The target was V-type ATP synthase subunit E from the Parcubacteria group.

Target sequence: MSDTLIQKIEQDAAAEIAEIKAAGTAKVEAIQRETDMAVVALKENYLSALKKRQSQNELVAVSKAKQAGKIALQGTKRSLINDLFAETQTALVEQDSSSYTAFFGKNAASILPKSITVVKVTAPTARLEETKDILTMLGLSGEVVADTHLKAGFILHALDGVYDITLDRLVGEKRALLEMEIVRKLLA

Starting minibinder sequence: MSKEEKEEKEELKEVSKVIKKIRKLIKKAKENGDLDPEELRDALIEFLWLMFSGPPDFYDKVLKILDE

Co-folded model of the target and the binder:
């Protein structure tokens, strides 16, 4: 009997200790689980924020690169246009005598009135002979005088006015419109 | 047809060929990203030569070709 009562007290104590241990283990596991879940959530939030920032940075970098490319392309187009006109003007100045005479003769014929009294013609020093040939082709005569400021073509002084048949005038008339047409109609 | 009219028609044909070449180069660049910058530059210089070589009324006729 006394041994049976002692055994029951010992069994009840052992069961109580086991319950306390189980409860402690459960608390530890619950805390670990909450901690693991919090760590996972923090990592997920951080990675999501990082991915969002990376995507935003990529969009901004692409936009900046496109704008820089657009600005560089516009600068290249302007430089190309300037070089094109400079090369063409130089080549028109440096034409051989036959081509020079034909070019400025055609332009003069389209500008000059059919009846004209020539007083004086001014022309580049290097082109006095060609300018005389142009006048002869047009059925005109007059004094041809050198002008060191002219590159190509001539200025015809008549009784009724002054006729500018210089390369500078021809380019000045056409350049702005040609640039616009090249960019708008050919390069677009 | 006079000599002058014949020469102008030949010049207009040359301009039309150059315009078509430039447009083909630009089309190829837009469709394929394939553009030879030197070929485009050379064609544009040829276009300018033709535009400055003719009388003023030639210019107006070329503008009509550009609108096609």
């Amino acid at each position: 009997m006394s041994d049976t009562l002692i055994q029951k007290i010992e069994q009840d104590a052992a069961a109580e200790i086991a319950e306390i241990k189980a409860a402690g283990t459960a608390k530890v596991e619950a805390i670990q689980r909450e901690t693991d879940m919090a760590v996972v959530a923090l990592k997920e939030n951080y990675l999501s924020a990082l991915k969002k920032r990376q995507s935003q940075n990529e969009l901004v970098a692409v936009s900046k690169a496109k704008q820089a490319g657009k600005i560089a392309l516009q600068g290249t187009k302007r430089s190309l246009i300037n070089d094109l006109f400079a090369e063409t003007q130089t080549a028109l100045v440096e034409q051989d005598s036959s081509s020079y005479t034909a070019f400025f003769g055609k332009n003069a014929a389209s500008i000059l009135p059919k009846s004209i009294t020539v007083v004086k013609v001014t022309a580049p020093t290097a082109r006095l002979e060609e300018t005389k040939d142009i006048l002869t082709m047009l059925g005109l005569s007059g004094e041809v005088v050198a002008d060191t400021h002219l590159k190509a073509g001539f200025i015809l002084h008549a009784l009724d006015g002054v006729y500018d048949i210089t390369l500078d005038r021809l380019v000045g008339e056409k350049r702005a419109l040609l640039e616009m047409e090249i960019v708008r109609k050919l390069l677009a | 047809m006079s000599k002058e009219e014949k020469e102008e028609k030949e010049e207009l044909k040359e301009v039309s060929k150059v315009i078509k070449k430039i447009r083909k180069l630009i089309k190829k660049a837009k469709e394929n990203g394939d553009l030879d910058p030197e070929e485009l530059r050379d064609a544009l210089i040829e276009f300018l030569w033709l535009m400055f070589s003719g009388p003023p009324d030639f210019y107006d006729k070329v503008l009509k070709i550009l609108d096609e």

All structures, and all verdicts on whether an edit strengthened, weakened or preserved binding, were computed rather than measured.

The first mutant modified the binder through I22M and P55H, and its predicted affinity fell. Binder I22, in helix 1, had rested against target L186, while the loop residue P55 had only grazed target K106 and S110. The mutant could not be placed reliably on the target, so contacts could not explain the loss. The starting design remained the parent sequence, the best so far and the basis for the next mutant.

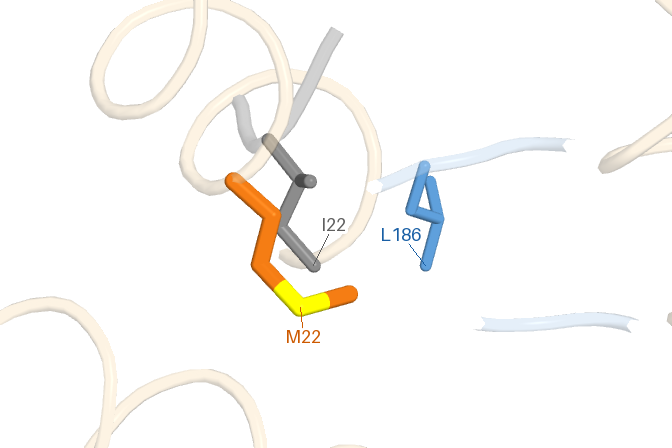
I22M is shown beside target L186, with the old side chain gray, the new one orange and target residues blue, as in every close-up. The close-ups each come from a single predicted structure, whose polar contacts are dashed; the text counts only contacts that most of the models share.

The I19D and L63I mutant, set against the parent sequence, was predicted to be an equivalent binder. In helix 1, D19 formed a salt bridge with target K185 but lay near the like-charged E181, effects that may have cancelled. In helix 3, I63 still met target E181. The binder shifted, and its F47 lost target I182 and L186. Neither edit was kept.

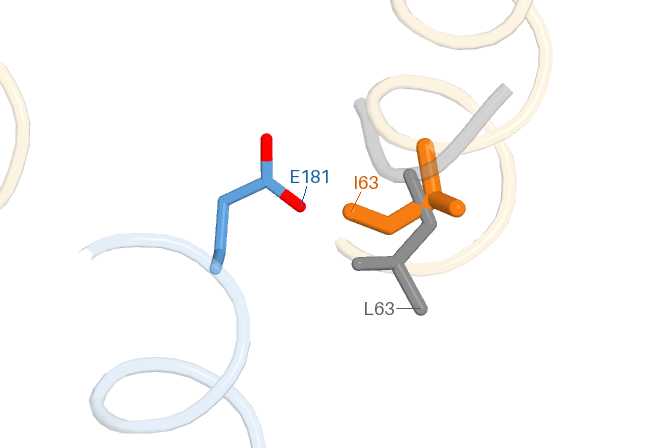
L63I is shown beside target E181, with the old binder laid onto the new pose.

For E11Y with L66F, the computed binding outcome against the parent sequence was a wash. The helix 1 tyrosine gave up the salt bridge from E11 to target K106, suggesting that this pairing was dispensable. In helix 3, F66 retained target K185 and L186 but no longer reached E181. The parent sequence stayed as it was.

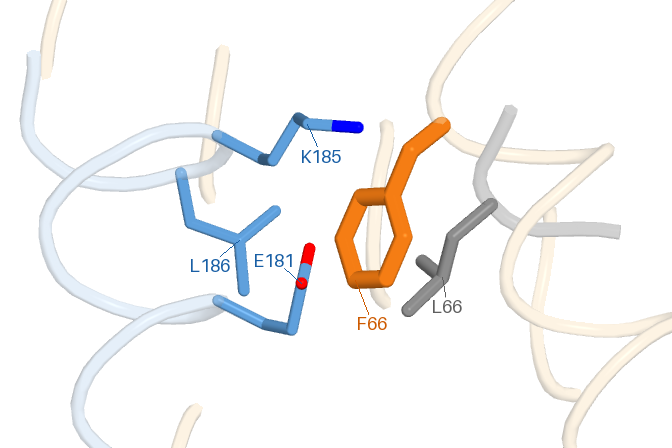
L66F is shown with target E181, K185 and L186.

With I26K and F52L, the binder's modelled affinity held steady. F52, in helix 2, had nestled among target F85, T88, L92, F103, V171, K174 and L178, whereas the smaller leucine reached only V171 and K174. In helix 1, K26 still lay against target L187, but K30 lost its hydrogen bond to the target A188 backbone. Binder L48 gained target L178, perhaps in partial compensation. Both edits were set aside.

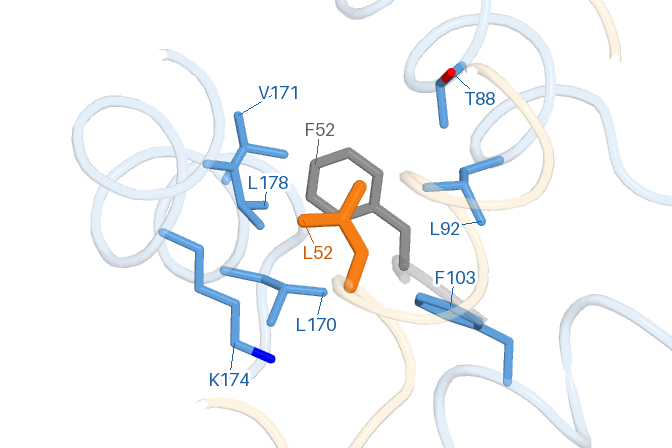
F52L is shown among target T88, L92, F103, L170, V171, K174 and L178.

The I45L and L63F mutant was a stronger predicted binder than the parent sequence. In helix 2, L45 met target L84 and E87 just as isoleucine had. The larger F63 kept target E181 and extended to L177, which binder Y59 relinquished. The ring may have covered that nonpolar surface better, although neither edit was tested alone. Both were carried forward.

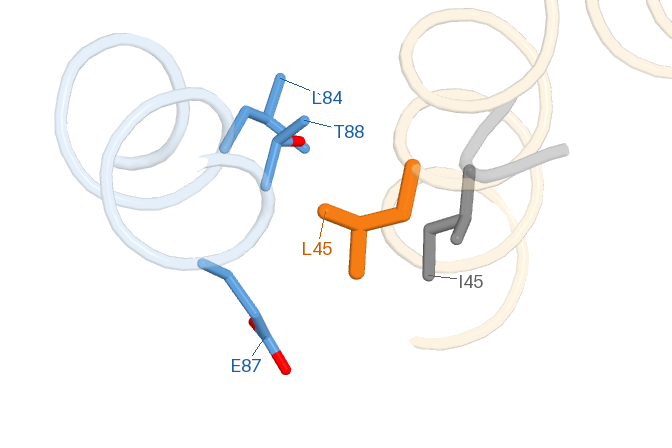
I45L is shown with target L84, E87 and T88.

The expected outcome for I26E with E39A, compared with the new parent sequence, was a gain in binding. E26 still leaned on target L187, presumably through its methylene groups, and position 39 in helix 2 had no persistent target contact before or after. Binder R41 gained target L84, and binder L44 gained target L187, so the benefit may have been indirect. Both edits joined the parent sequence.

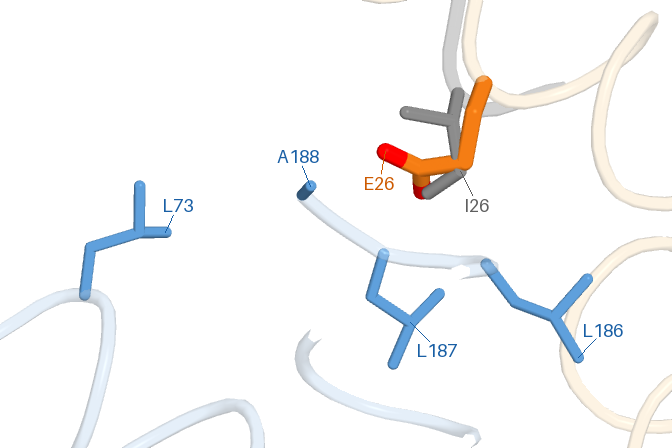
I26E is shown with target L73, L186, L187 and A188.

When the binder was modified through M51T and I65V, its predicted affinity stayed level. T51, in helix 2, preserved the contact with target L178, and position 65 in helix 3 remained off the interface. Other changes appeared to balance: binder R23 and P56 picked up target L186 and N107, for example, while binder L48 traded target I182 for T88. Neither edit was adopted.

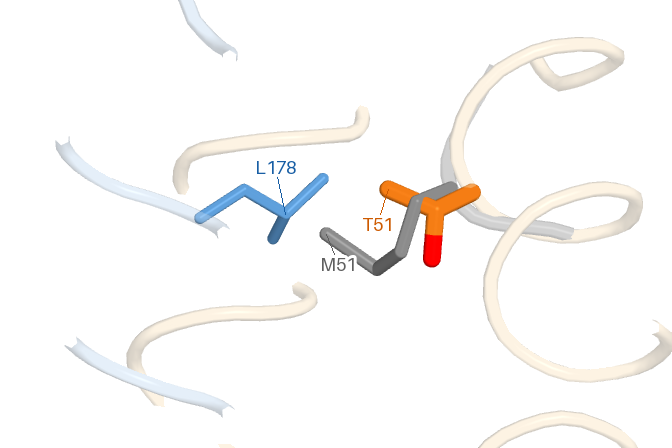
M51T is shown beside target L178.

The E14R and Y59M mutant, set against the parent sequence, was modelled as a stronger binder. In helix 3, Y59 had by then touched only target K174, whereas methionine also reached L177 and L178. A flexible, nonpolar chain plausibly suited those leucines better. Position 14 in helix 1 made no lasting target contact, though its charge reversal could also have mattered. Both edits were retained.

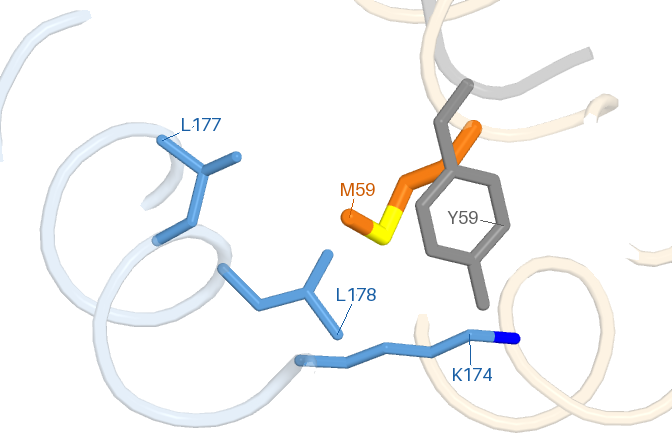
Y59M is shown with target K174, L177 and L178.

For F47L alone, the computed binding outcome relative to the parent sequence was a large loss. The helix 2 phenylalanine had pressed against target I182 and L186, but leucine merely brushed L186. Binder L48 also lost target I182, and binder R23 lost a hydrogen bond to the target K185 backbone. Leucine was probably too small to fill this hydrophobic site, and F47 stayed.

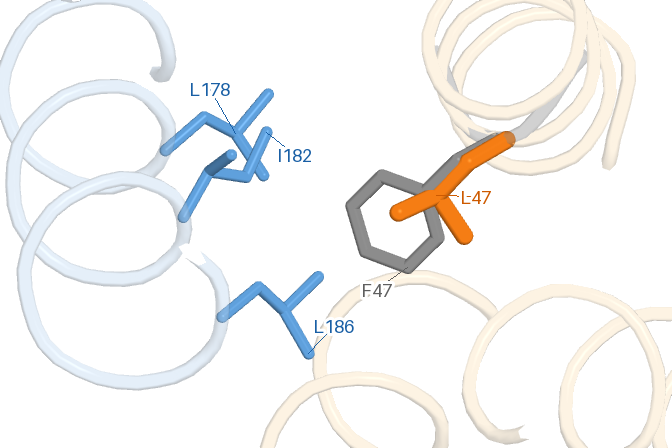
F47L is shown with target L178, I182 and L186.

The edits L44V and L48I altered helix 2, and predicted affinity held steady. V44 still met target L84, while I48 kept target L84, F85 and I182 and added T88. Binder L45 lost target E87. This nonpolar patch seemed to accept aliphatic side chains of different shapes, but the parent sequence was left unchanged.

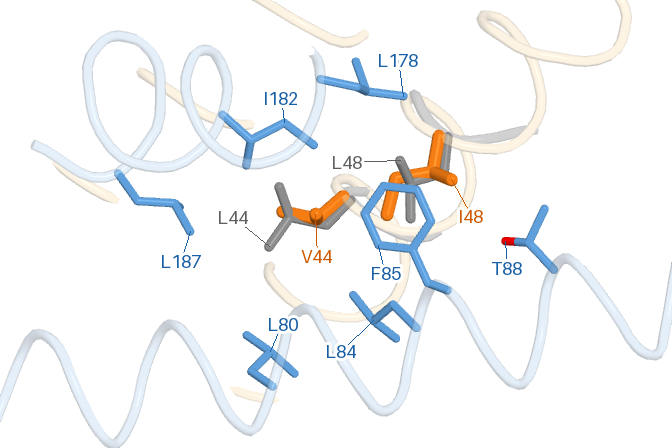
L48I and L44V are shown with target L80, L84, F85, T88, L178, I182 and L187.

The K30V and R41H mutant was a weaker predicted binder than the parent sequence. Valine could not replace the hydrogen bond from K30 to the backbone of A188, the last residue of the target chain, and only skimmed target K66 and L73. In helix 2, H41 stayed against target L80 and L84 but exchanged the salt bridge with E87 for a hydrogen bond. Either change could have been costly, and both were dropped.

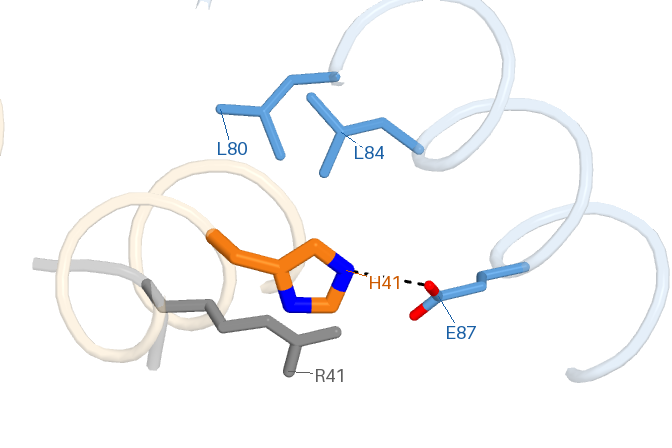
R41H is shown with target L80, L84 and E87.

The modelled outcome for F47N with F63Y, against the parent sequence, was a large loss of binding. F47 had covered target I182 and L186, and F63 had covered target L177, L178 and E181. No dependable bound arrangement emerged for the mutant. A small polar asparagine at position 47 was the likelier cause, given the F47L result, but the tyrosine could have contributed. Neither edit was kept.

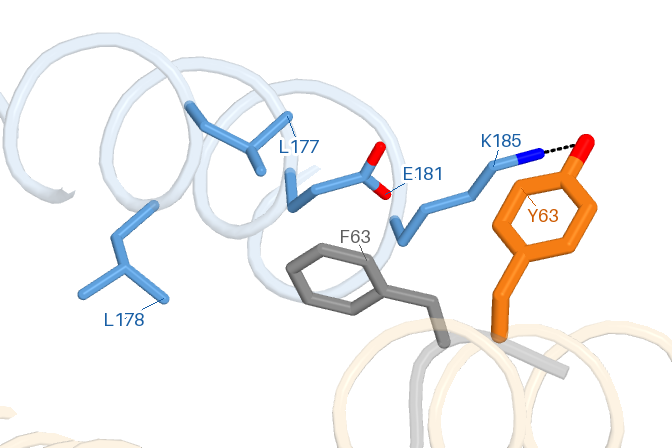
F63Y is shown with target L177, L178, E181 and K185.

The binder was next modified through F52L alone, and its predicted affinity rose. Leucine kept target F85, T88, K174 and L178 while losing L92 and V171, so the contacts did not explain the gain. The same edit had been neutral alongside I26K in an earlier parent sequence, where it missed target F85 and T88, so its value apparently depended on the surrounding residues. This time it was carried forward.

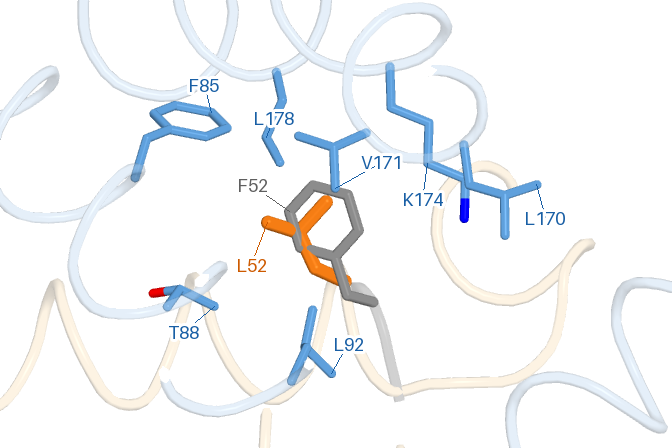
F52L is shown among target F85, T88, L92, L170, V171, K174 and L178.

The L44M and M51T mutant, set against that parent sequence, was computed to be a stronger binder. M44 met target L84 and L187, and T51 met target L178, as their predecessors had. Binder P56 gained target K106, while binder L52 lost target K174. These small differences gave no clear cause, and M51T had earlier been part of a neutral pair. Both edits were adopted.

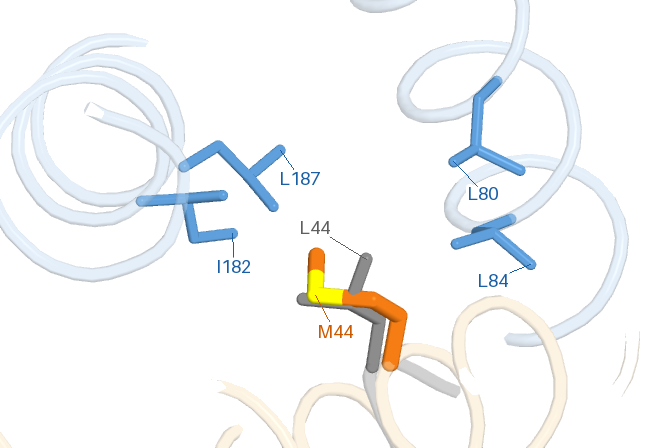
L44M is shown with target L80, L84, I182 and L187.

For R41H on its own, the predicted binding outcome against the parent sequence was a wash. Histidine kept target L84, lost L80 and again formed a hydrogen bond to E87 in place of the salt bridge. A full positive charge thus seemed unnecessary here, which pointed toward K30V as the cause of the earlier paired loss. R41 remained.

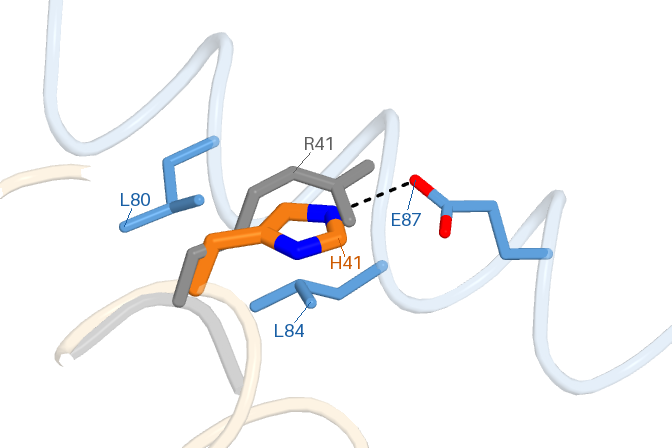
R41H is shown beside target L80, L84 and E87.

With M44L and W49Y, the binder's expected affinity stayed about the same. The restored leucine held target L84 and L187. In helix 2, tyrosine covered target A91 and L92 as tryptophan had, reaching T88 instead of Q95, while binder I19 and E26 lost target L186 and L187, respectively. Either aromatic ring appeared workable, and neither edit was retained.

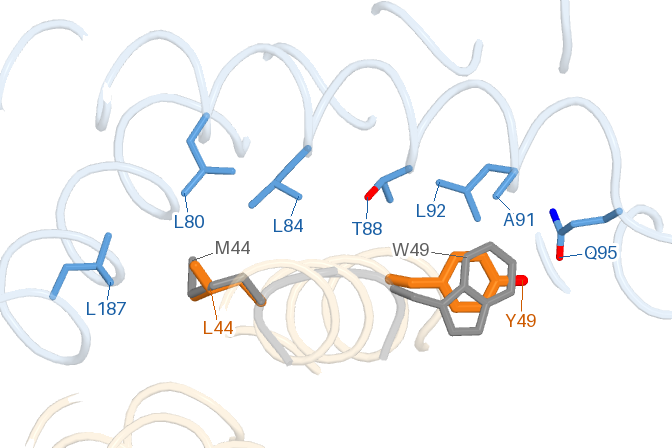
W49Y and M44L are shown with target L80, L84, T88, A91, L92, Q95 and L187.

The K30L mutant, set against the parent sequence, was a far weaker predicted binder. Leucine lost the hydrogen bond to the target A188 backbone and found no stable contact in exchange. Together with the K30V mutant, this suggested that the lysine's amino group secured the end of the target chain in a way that nonpolar side chains could not. K30 stayed.

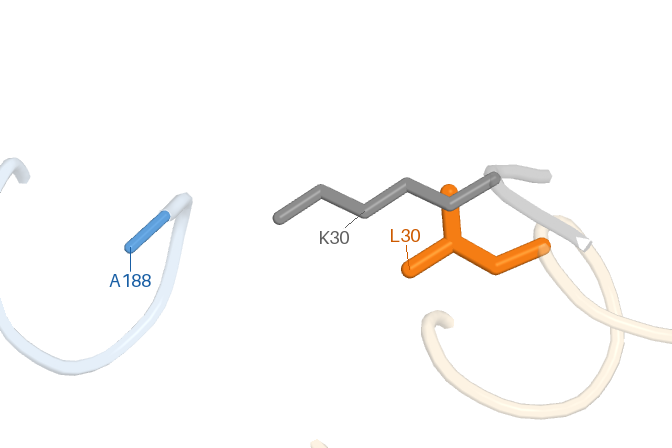
K30L is shown beside target A188.

The best design overall carried E14R, I26E, E39A, L44M, I45L, M51T, F52L, Y59M and L63F. It was predicted to bind far better than the starting design, and its interface was modelled with confidence.

Final sequence: MSKEEKEEKEELKRVSKVIKKIRKLEKKAKENGDLDPEALRDAMLEFLWLTLSGPPDFMDKVFKILDE

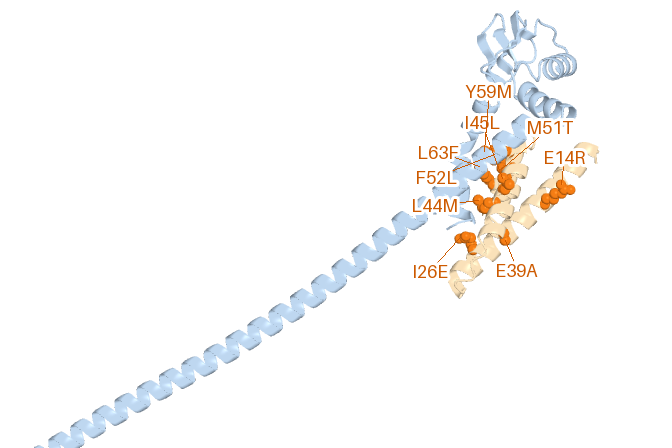
The whole final complex is shown with the target pale blue, the binder pale orange and the side chains that differ from the start as orange spheres.

For this target, the predictions favored a largely hydrophobic helix 2 on the binder: F47 against target I182 and L186, aliphatic residues at 44, 45 and 48 around target L84, and an aromatic ring at 49 over target A91 and L92. In the later designs, they preferred leucine at 52 beside target F85 and T88. On helix 3 they favored M59 and F63 along target K174, L177, L178 and E181, although each arrived with another edit.

Among polar contacts, the predictions most clearly favored binder K30 bonding to the target A188 backbone. Binder R23 and D67 engaged target K185 but were never varied, and either arginine or histidine at 41 served target E87. The changes to avoid were a smaller or polar side chain at binder position 47 and a nonpolar one at 30, along with the unexplained pairing of I22M and P55H.